The surface covered by this binder lies on a Hedgehog/Intein (Hint) domain-containing protein from Alphaproteobacteria. It consists of a β-strand with its backbone available for pairing, a short helix just beyond it, and a neighboring loop bearing aromatic side chains. The binder, a 63-residue minibinder, meets this surface with its second strand and first helix. All structures and binding outcomes described here are computed predictions, and none has been measured.

Target sequence: MDLEQLLSLGAAVSRELKEKAPAAAVPAAEPAAAPAVARRPARDRDAAEPWTFPGFSGDARVMTSFGELPIKALRLRDPLRTPDGSYAPVQWIDRLNLDEGFLHGRPDAQPVCIAAGALGQDRPKNEFLLSPHQQVATNDLRFRQEFRSARDLTGRPGIMRRPETVVSYYMFHCGRPVTVMVEGVWMRVEP

Starting binder sequence: RVIVYIIVEPRNFPRLYEIVAELTEEGLIADVWLRLREDGRPEVVLETPNGLPEEDVEEMRRV

Structure prediction before any mutation:
Amino acid sequence: MDLEQLLSLGAAVSRELKEKAPAAAVPAAEPAAAPAVARRPARDRDAAEPWTFPGFSGDARVMTSFGELPIKALRLRDPLRTPDGSYAPVQWIDRLNLDEGFLHGRPDAQPVCIAAGALGQDRPKNEFLLSPHQQVATNDLRFRQEFRSARDLTGRPGIMRRPETVVSYYMFHCGRPVTVMVEGVWMRVEP
Amino acid sequence: RVIVYIIVEPRNFPRLYEIVAELTEEGLIADVWLRLREDGRPEVVLETPNGLPEEDVEEMRRV
């Protein structure tokens, strides 16, 4: 397969994603900044930084005032359900696409899969993929809110890395730290 | 549409993304891809409706 055929396949995938996702020219989230200082000598393989971007598969559904919506279909100002029953409007949406070569070289960016029911109490109702850095509530918020990264949850039954050939992480926030419901699970999203 | 390619060292990607994010917020970038070049260096591929101002491209390449 020559380069032109490979580019055509990539363009077709991109075209389909654009047509099904909202056309959001979204404000960028600040990447979750890694703390500056776990220094290694400059001679190691450029000190592999851990993957620090949050996000979800676009097929994961977030709860809005008008029902569950695939995250890839979110638009600015969509009102997201919060734990106290109020709604926070989306202020920012972005997407970061990782191709097969990138994921092969940086397997720490591969998604985590949370299987149906893996967090107890039938949560989530459907399996879904998310960034290993995404902050996930480990309880149902009846007690203190406790969030852990999806990578820190791996090893629990039903929660494991799922290698993919291409990954798109959808990221969003509401202009301030808020907790929203994705696939029946409370998730932290922040600027 | 116009595609912009920026070679980036892995440790600098968060800094590069801060600029990319600002340009996305301004509507200048429609999509962002991360790929590896055949030489193994990471490359950010920016899909843009109308290209980017030269000063922004130069800033990203200095990252």

Each variant is compared with its parent, the best design up to that point.

The first change, D31Y, replaces an aspartate in the binder's second strand that forms a salt bridge with target Arg95 and a hydrogen bond with target Asn97. If D31Y is applied, binding is predicted to go down. The variant cannot be placed reliably on the target, so its contacts are unknown. A likely cause is that neutral tyrosine cannot supply the charge that pairs with Arg95.

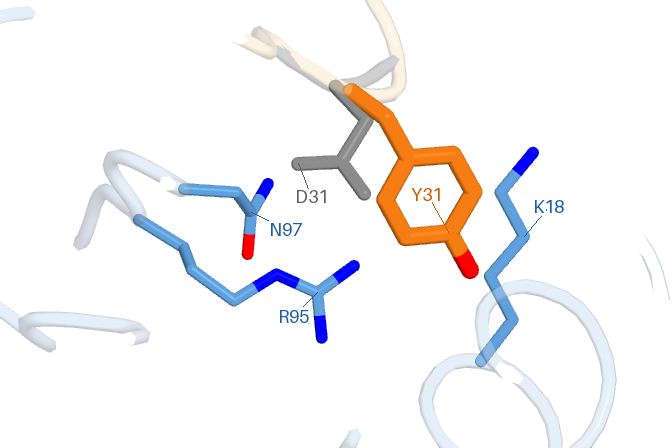
D31Y laid onto the parent's pose, with the old side chain in gray, the new one in orange, and target Lys18, Arg95 and Asn97 in blue. Each close-up shows one of several predicted models, with close polar atoms joined by dashes; the text counts only contacts that most of the models share.

L34A shortens a leucine on the same strand. Leu34 nestles among target Trp51, Leu96, Leu98 and Phe102, while its backbone pairs with Asn97 and Asp99. The predicted affinity of L34A is diminished relative to the parent. No dependable binding arrangement emerges. Alanine can still make backbone hydrogen bonds, so the loss probably reflects a hydrophobic patch left unfilled.

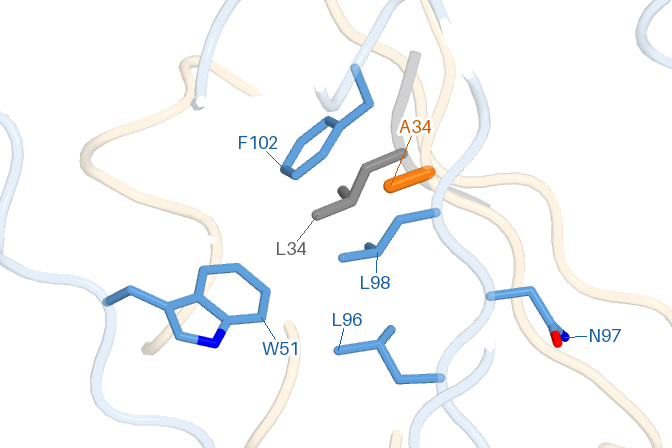
L34A among target Trp51, Leu96, Asn97, Leu98 and Phe102.

E47D trims a glutamate in the binder's third strand that has no consistent contact with the target. It yields a binder expected to grip about as firmly as the parent, which is retained. The pose shifts, but Asp47 also finds no lasting partner, as befits a conservative change outside the interface.

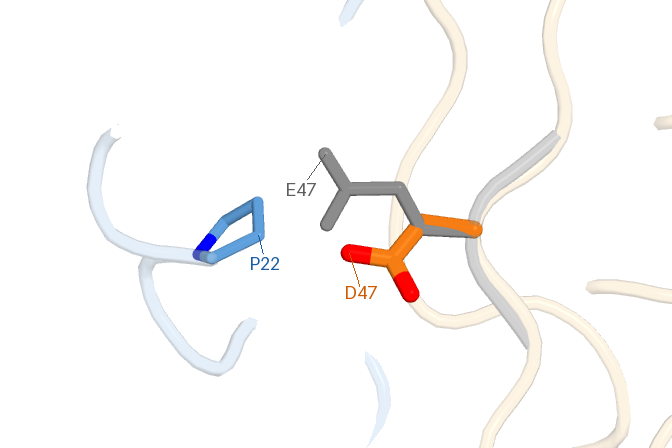
E47D near target Pro22, with the parent laid onto the new pose.

R35M replaces a second-strand arginine that only grazes target Asp99 and Phe102. With R35M introduced, the computed affinity falls. The binder's placement becomes uncertain. Methionine is long but uncharged, which suggests that attraction to Asp99 matters even with little direct contact.

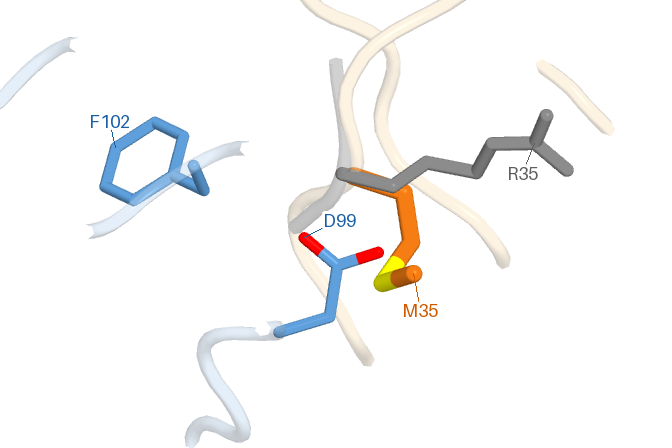
R35M laid onto the parent's pose, beside target Asp99 and Phe102.

E22R reverses a charge on the binder's first helix, where Glu22 makes no persistent target contact. If this change is made, predicted binding goes up, and the variant becomes the parent. The pose shifts, but Arg22 has no steady partner either, so the contacts do not explain the gain.

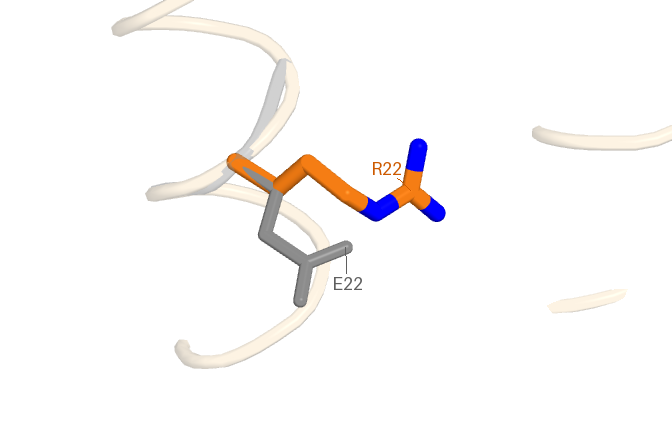
E22R with the parent laid onto the new pose and no target residue close enough to draw.

R35Y puts an aromatic ring in place of binder Arg35, which in this parent brushes target Leu9, Val26, Pro27, Asp99 and Phe102. Modelled affinity is greatly diminished, and the variant has no trustworthy pose. Tyrosine, like methionine, removes the positive charge near Asp99, and its rigid ring may also be harder to accommodate.

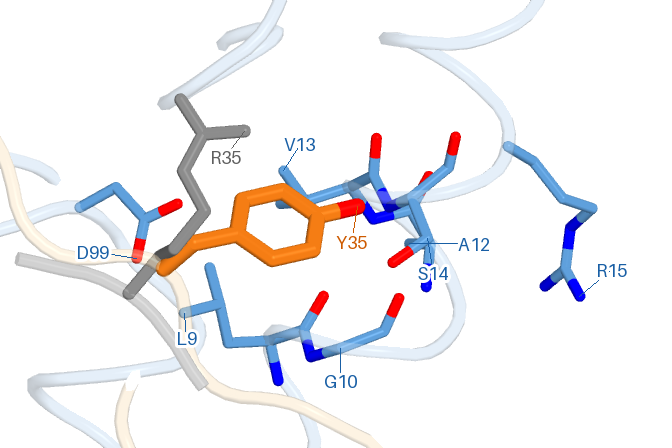
R35Y laid onto the parent's pose, with target residues including Leu9, Val13, Arg15 and Asp99.

E47D is now made in the parent carrying Arg22, where binder Glu47 still lacks a regular partner on the target. It yields a predicted grip about as firm as the parent's and is not kept. Again the pose moves without engaging Asp47, suggesting that the length of this acidic side chain matters little.

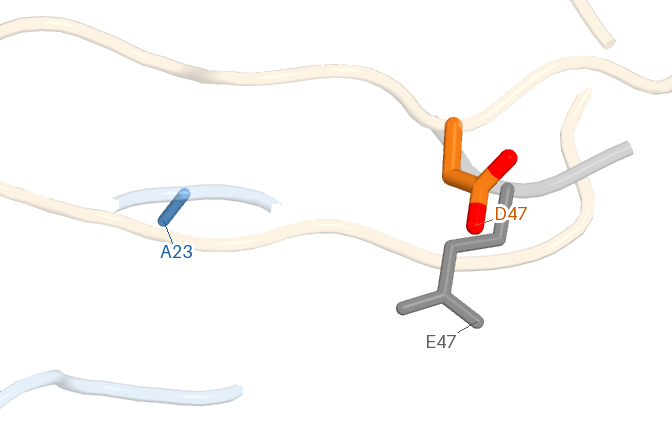
E47D near target Ala23.

T24Y enlarges a first-helix threonine that lightly contacts target Asp94. With T24Y introduced, predicted affinity falls sharply. No reliable complex is available to show why. One possibility is that tyrosine is too bulky for the space between the binder's helix and the target's strand.

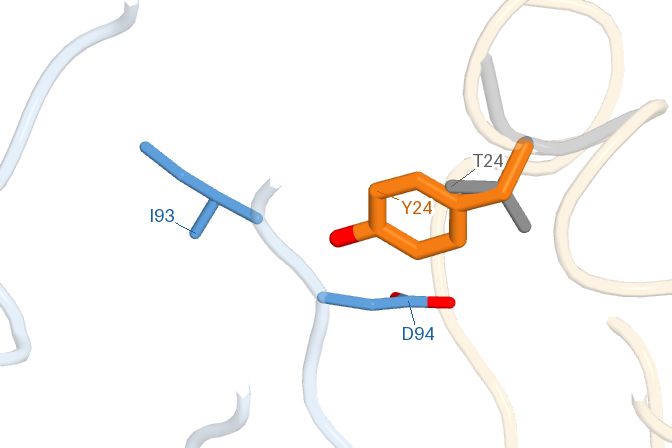
T24Y laid onto the parent's pose, beside target Ile93 and Asp94.

E25H alters the next residue of the helix, a glutamate that just reaches target Trp92. If E25H is applied, binding is predicted to rise substantially, and the change joins E22R in the parent. In a shifted pose, His25 lies against Trp92 and hydrogen bonds to it and to the backbone of target Ile93. Imidazole offers both a flat face and polar nitrogens, a combination that probably suits the tryptophan and adjoining backbone better than a carboxylate does.

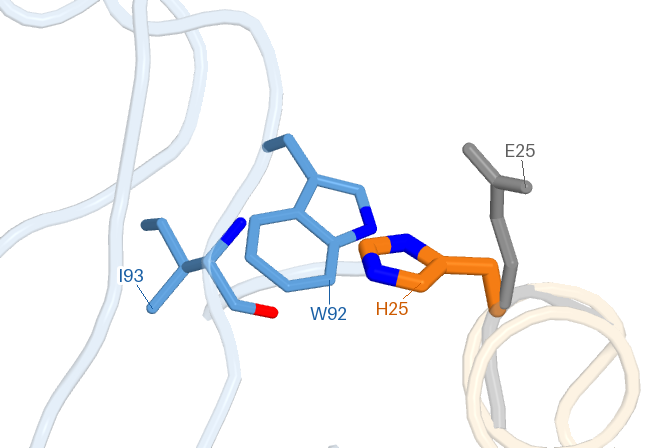
E25H beside target Trp92 and Ile93, with the parent laid onto the new pose.

L36F enlarges a second-strand leucine that rests on Gly101 in the target's helix. Computed affinity is much diminished against the parent. Phe36 reaches target Pro41, Phe102, Gly105 and Arg106, but the binder moves. Its Pro10 leaves target Glu49, its Tyr17 leaves target Trp92, and its His25 loses the hydrogen bond to Trp92. The larger ring seems to gain local packing at the expense of contacts elsewhere.

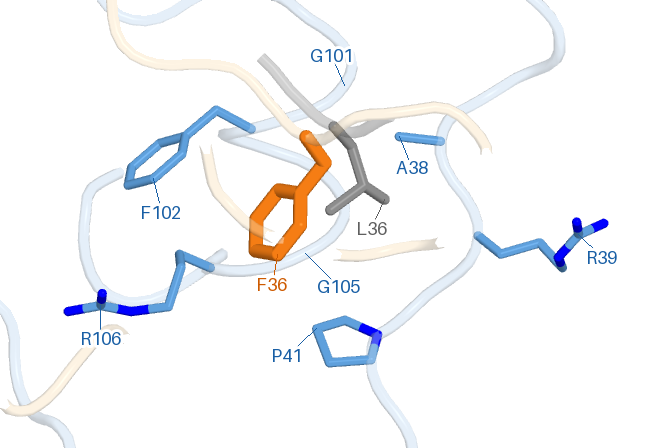
L36F with target residues including Pro41, Gly101, Phe102, Gly105 and Arg106.

H25R exchanges the binder histidine that lies against target Trp92 and hydrogen bonds to both Trp92 and the Ile93 backbone. It yields a binder predicted to grip far less firmly than the parent. Arg25 still contacts Trp92, but the hydrogen bonds are gone, and in the altered pose binder Tyr17 parts from target Met171. Since both glutamate and arginine fare poorly here, the position appears to favor a compact polar ring over a flexible chain of either charge.

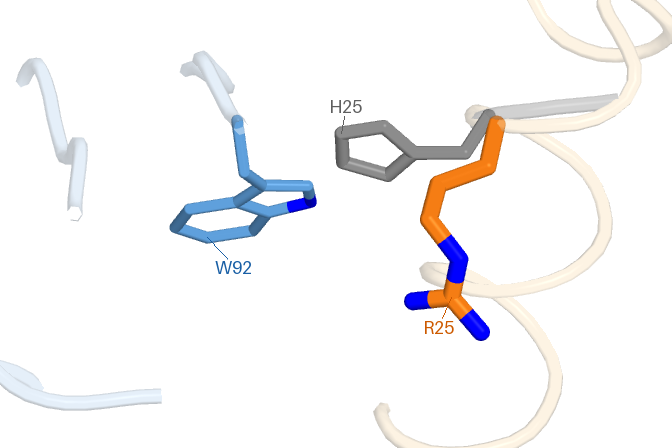
H25R beside target Trp92, with the parent laid onto the new pose.

A21S adds a hydroxyl to a first-helix alanine in marginal contact with target Trp92 and Asp94. With A21S introduced, predicted affinity rises, and the change is carried forward. Ser21 hydrogen bonds to both residues and sits against Trp92. As the pose adjusts, binder Leu36 gains contact with target Phe102, while binder Tyr17 loses Trp92. Serine probably helps by satisfying nearby polar groups with little added bulk.

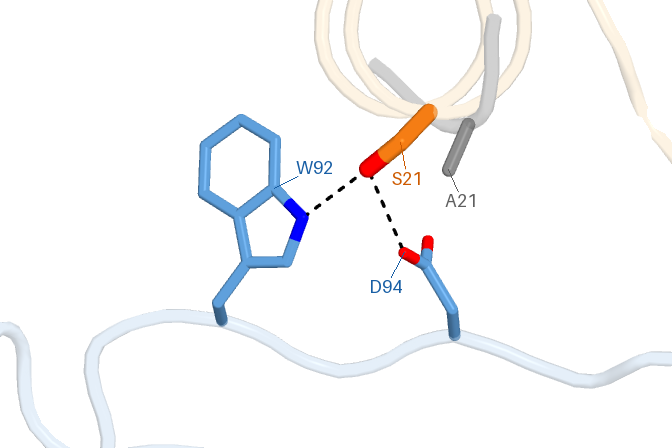
A21S beside target Trp92 and Asp94.

P42Y replaces a proline in the binder's third strand that skims target Arg106. If P42Y is applied, binding is expected to go up, and this variant becomes the parent. Tyr42 presses against target Phe102. The binder also resettles, so that its Arg35 packs against target Asp99 and forms a salt bridge with it, and its Leu36 reaches Arg106, although its Tyr17 loses target Leu96. The gain may come from the aromatic contact, the new salt bridge, or both.

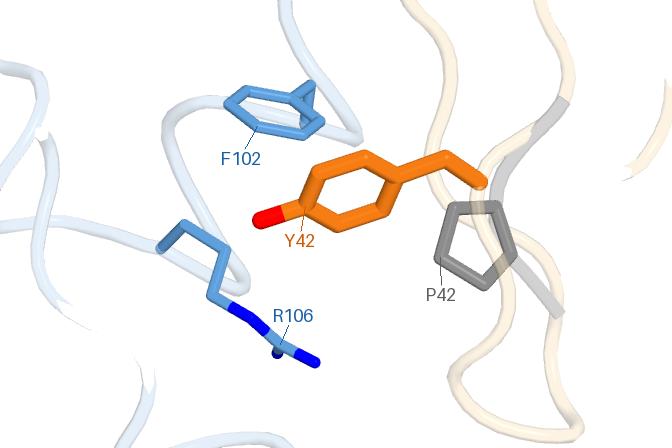
P42Y beside target Phe102 and Arg106, with the parent laid onto the new pose.

L34M returns to the second-strand leucine, which now contacts target Trp51, Leu98 and Phe102 and pairs with the backbone of Asn97 and Asp99. Predicted affinity is roughly retained, and the parent stays. Met34 keeps all these contacts except Trp51. In the shifted pose, binder Tyr17 and Ser21 gain packing against target Leu96 and Trp92 respectively, while binder Arg35 loses its packing against Asp99. Taken with L34A, this suggests that the site needs hydrophobic volume but tolerates some variation in shape.

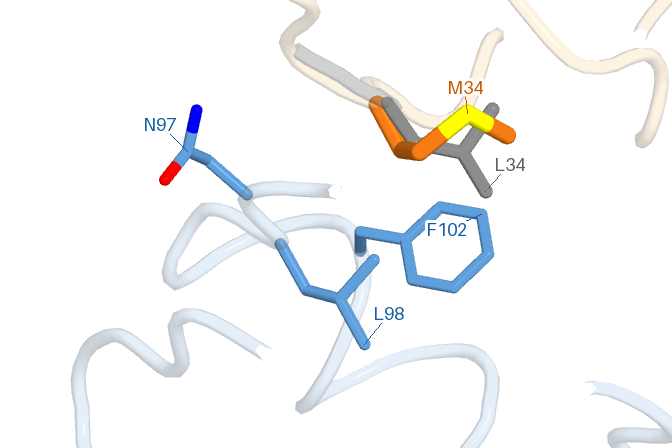
L34M beside target Asn97, Leu98 and Phe102, with the parent laid onto the new pose.

Y17M replaces a first-helix tyrosine that lies against target Phe53, Asp94 and Met171 and hydrogen bonds to Asp94. It yields a binder modelled to grip about as firmly as the parent and is not adopted. Met17 keeps only Phe53. The binder shifts, bringing its Phe13 against target Trp51 and its Ser21 against Trp92, while its Arg35 loses packing against Asp99. The tyrosine's hydrogen bond may contribute little, or the new packing may offset its loss.

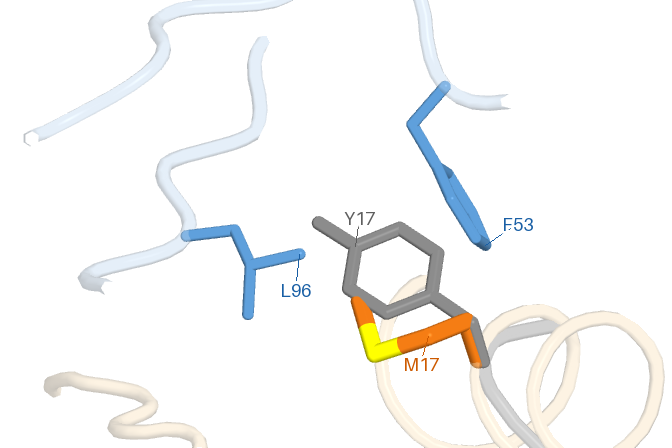
Y17M beside target Phe53 and Leu96, with the parent laid onto the new pose.

The best design of the series is A21S+E22R+E25H+P42Y. It is predicted to bind far better than the starting design, and its interface is modelled with confidence.

Final binder sequence: RVIVYIIVEPRNFPRLYEIVSRLTHEGLIADVWLRLREDGRYEVVLETPNGLPEEDVEEMRRV

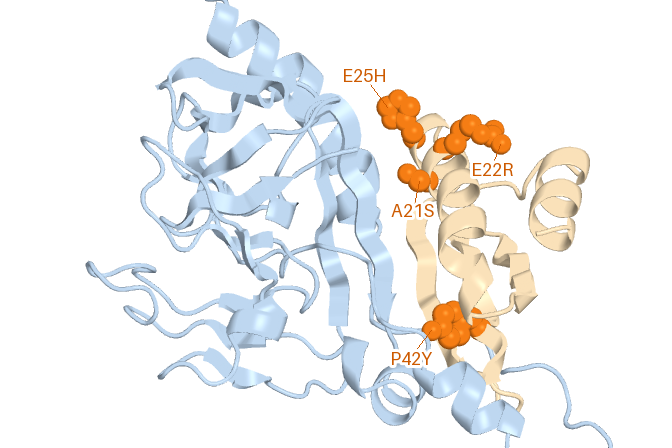
The final complex, with the target in pale blue, the binder in pale orange, and the side chains of A21S+E22R+E25H+P42Y as orange spheres.

Against this target, the predictions favor a binder strand that pairs, through Val32 and Leu34, with the backbone of target Asn97 and Asp99. Along that strand they favor an acid at position 31 facing target Arg95, a base at 35 facing Asp99, and a sizeable hydrophobic residue, leucine or methionine, at 34. Binder Trp33 also packs broadly, though it is never varied. The target's helix around Phe102 is best covered by leucine at 36 and tyrosine at 42.

On the binder's helix, the predictions favor a small hydrogen-bonding serine at 21 facing target Trp92 and Asp94, and histidine at 25 against Trp92. Binder Phe13 and either tyrosine or methionine at 17 cover target Phe53, and arginine is preferred to glutamate at 22 for reasons the contacts do not reveal. The changes to avoid, by the same predictions, are removing the charge at 31 or 35, shrinking 34 to alanine, placing a flexible charged residue at 25, and introducing a bulky aromatic ring at 24 or 36.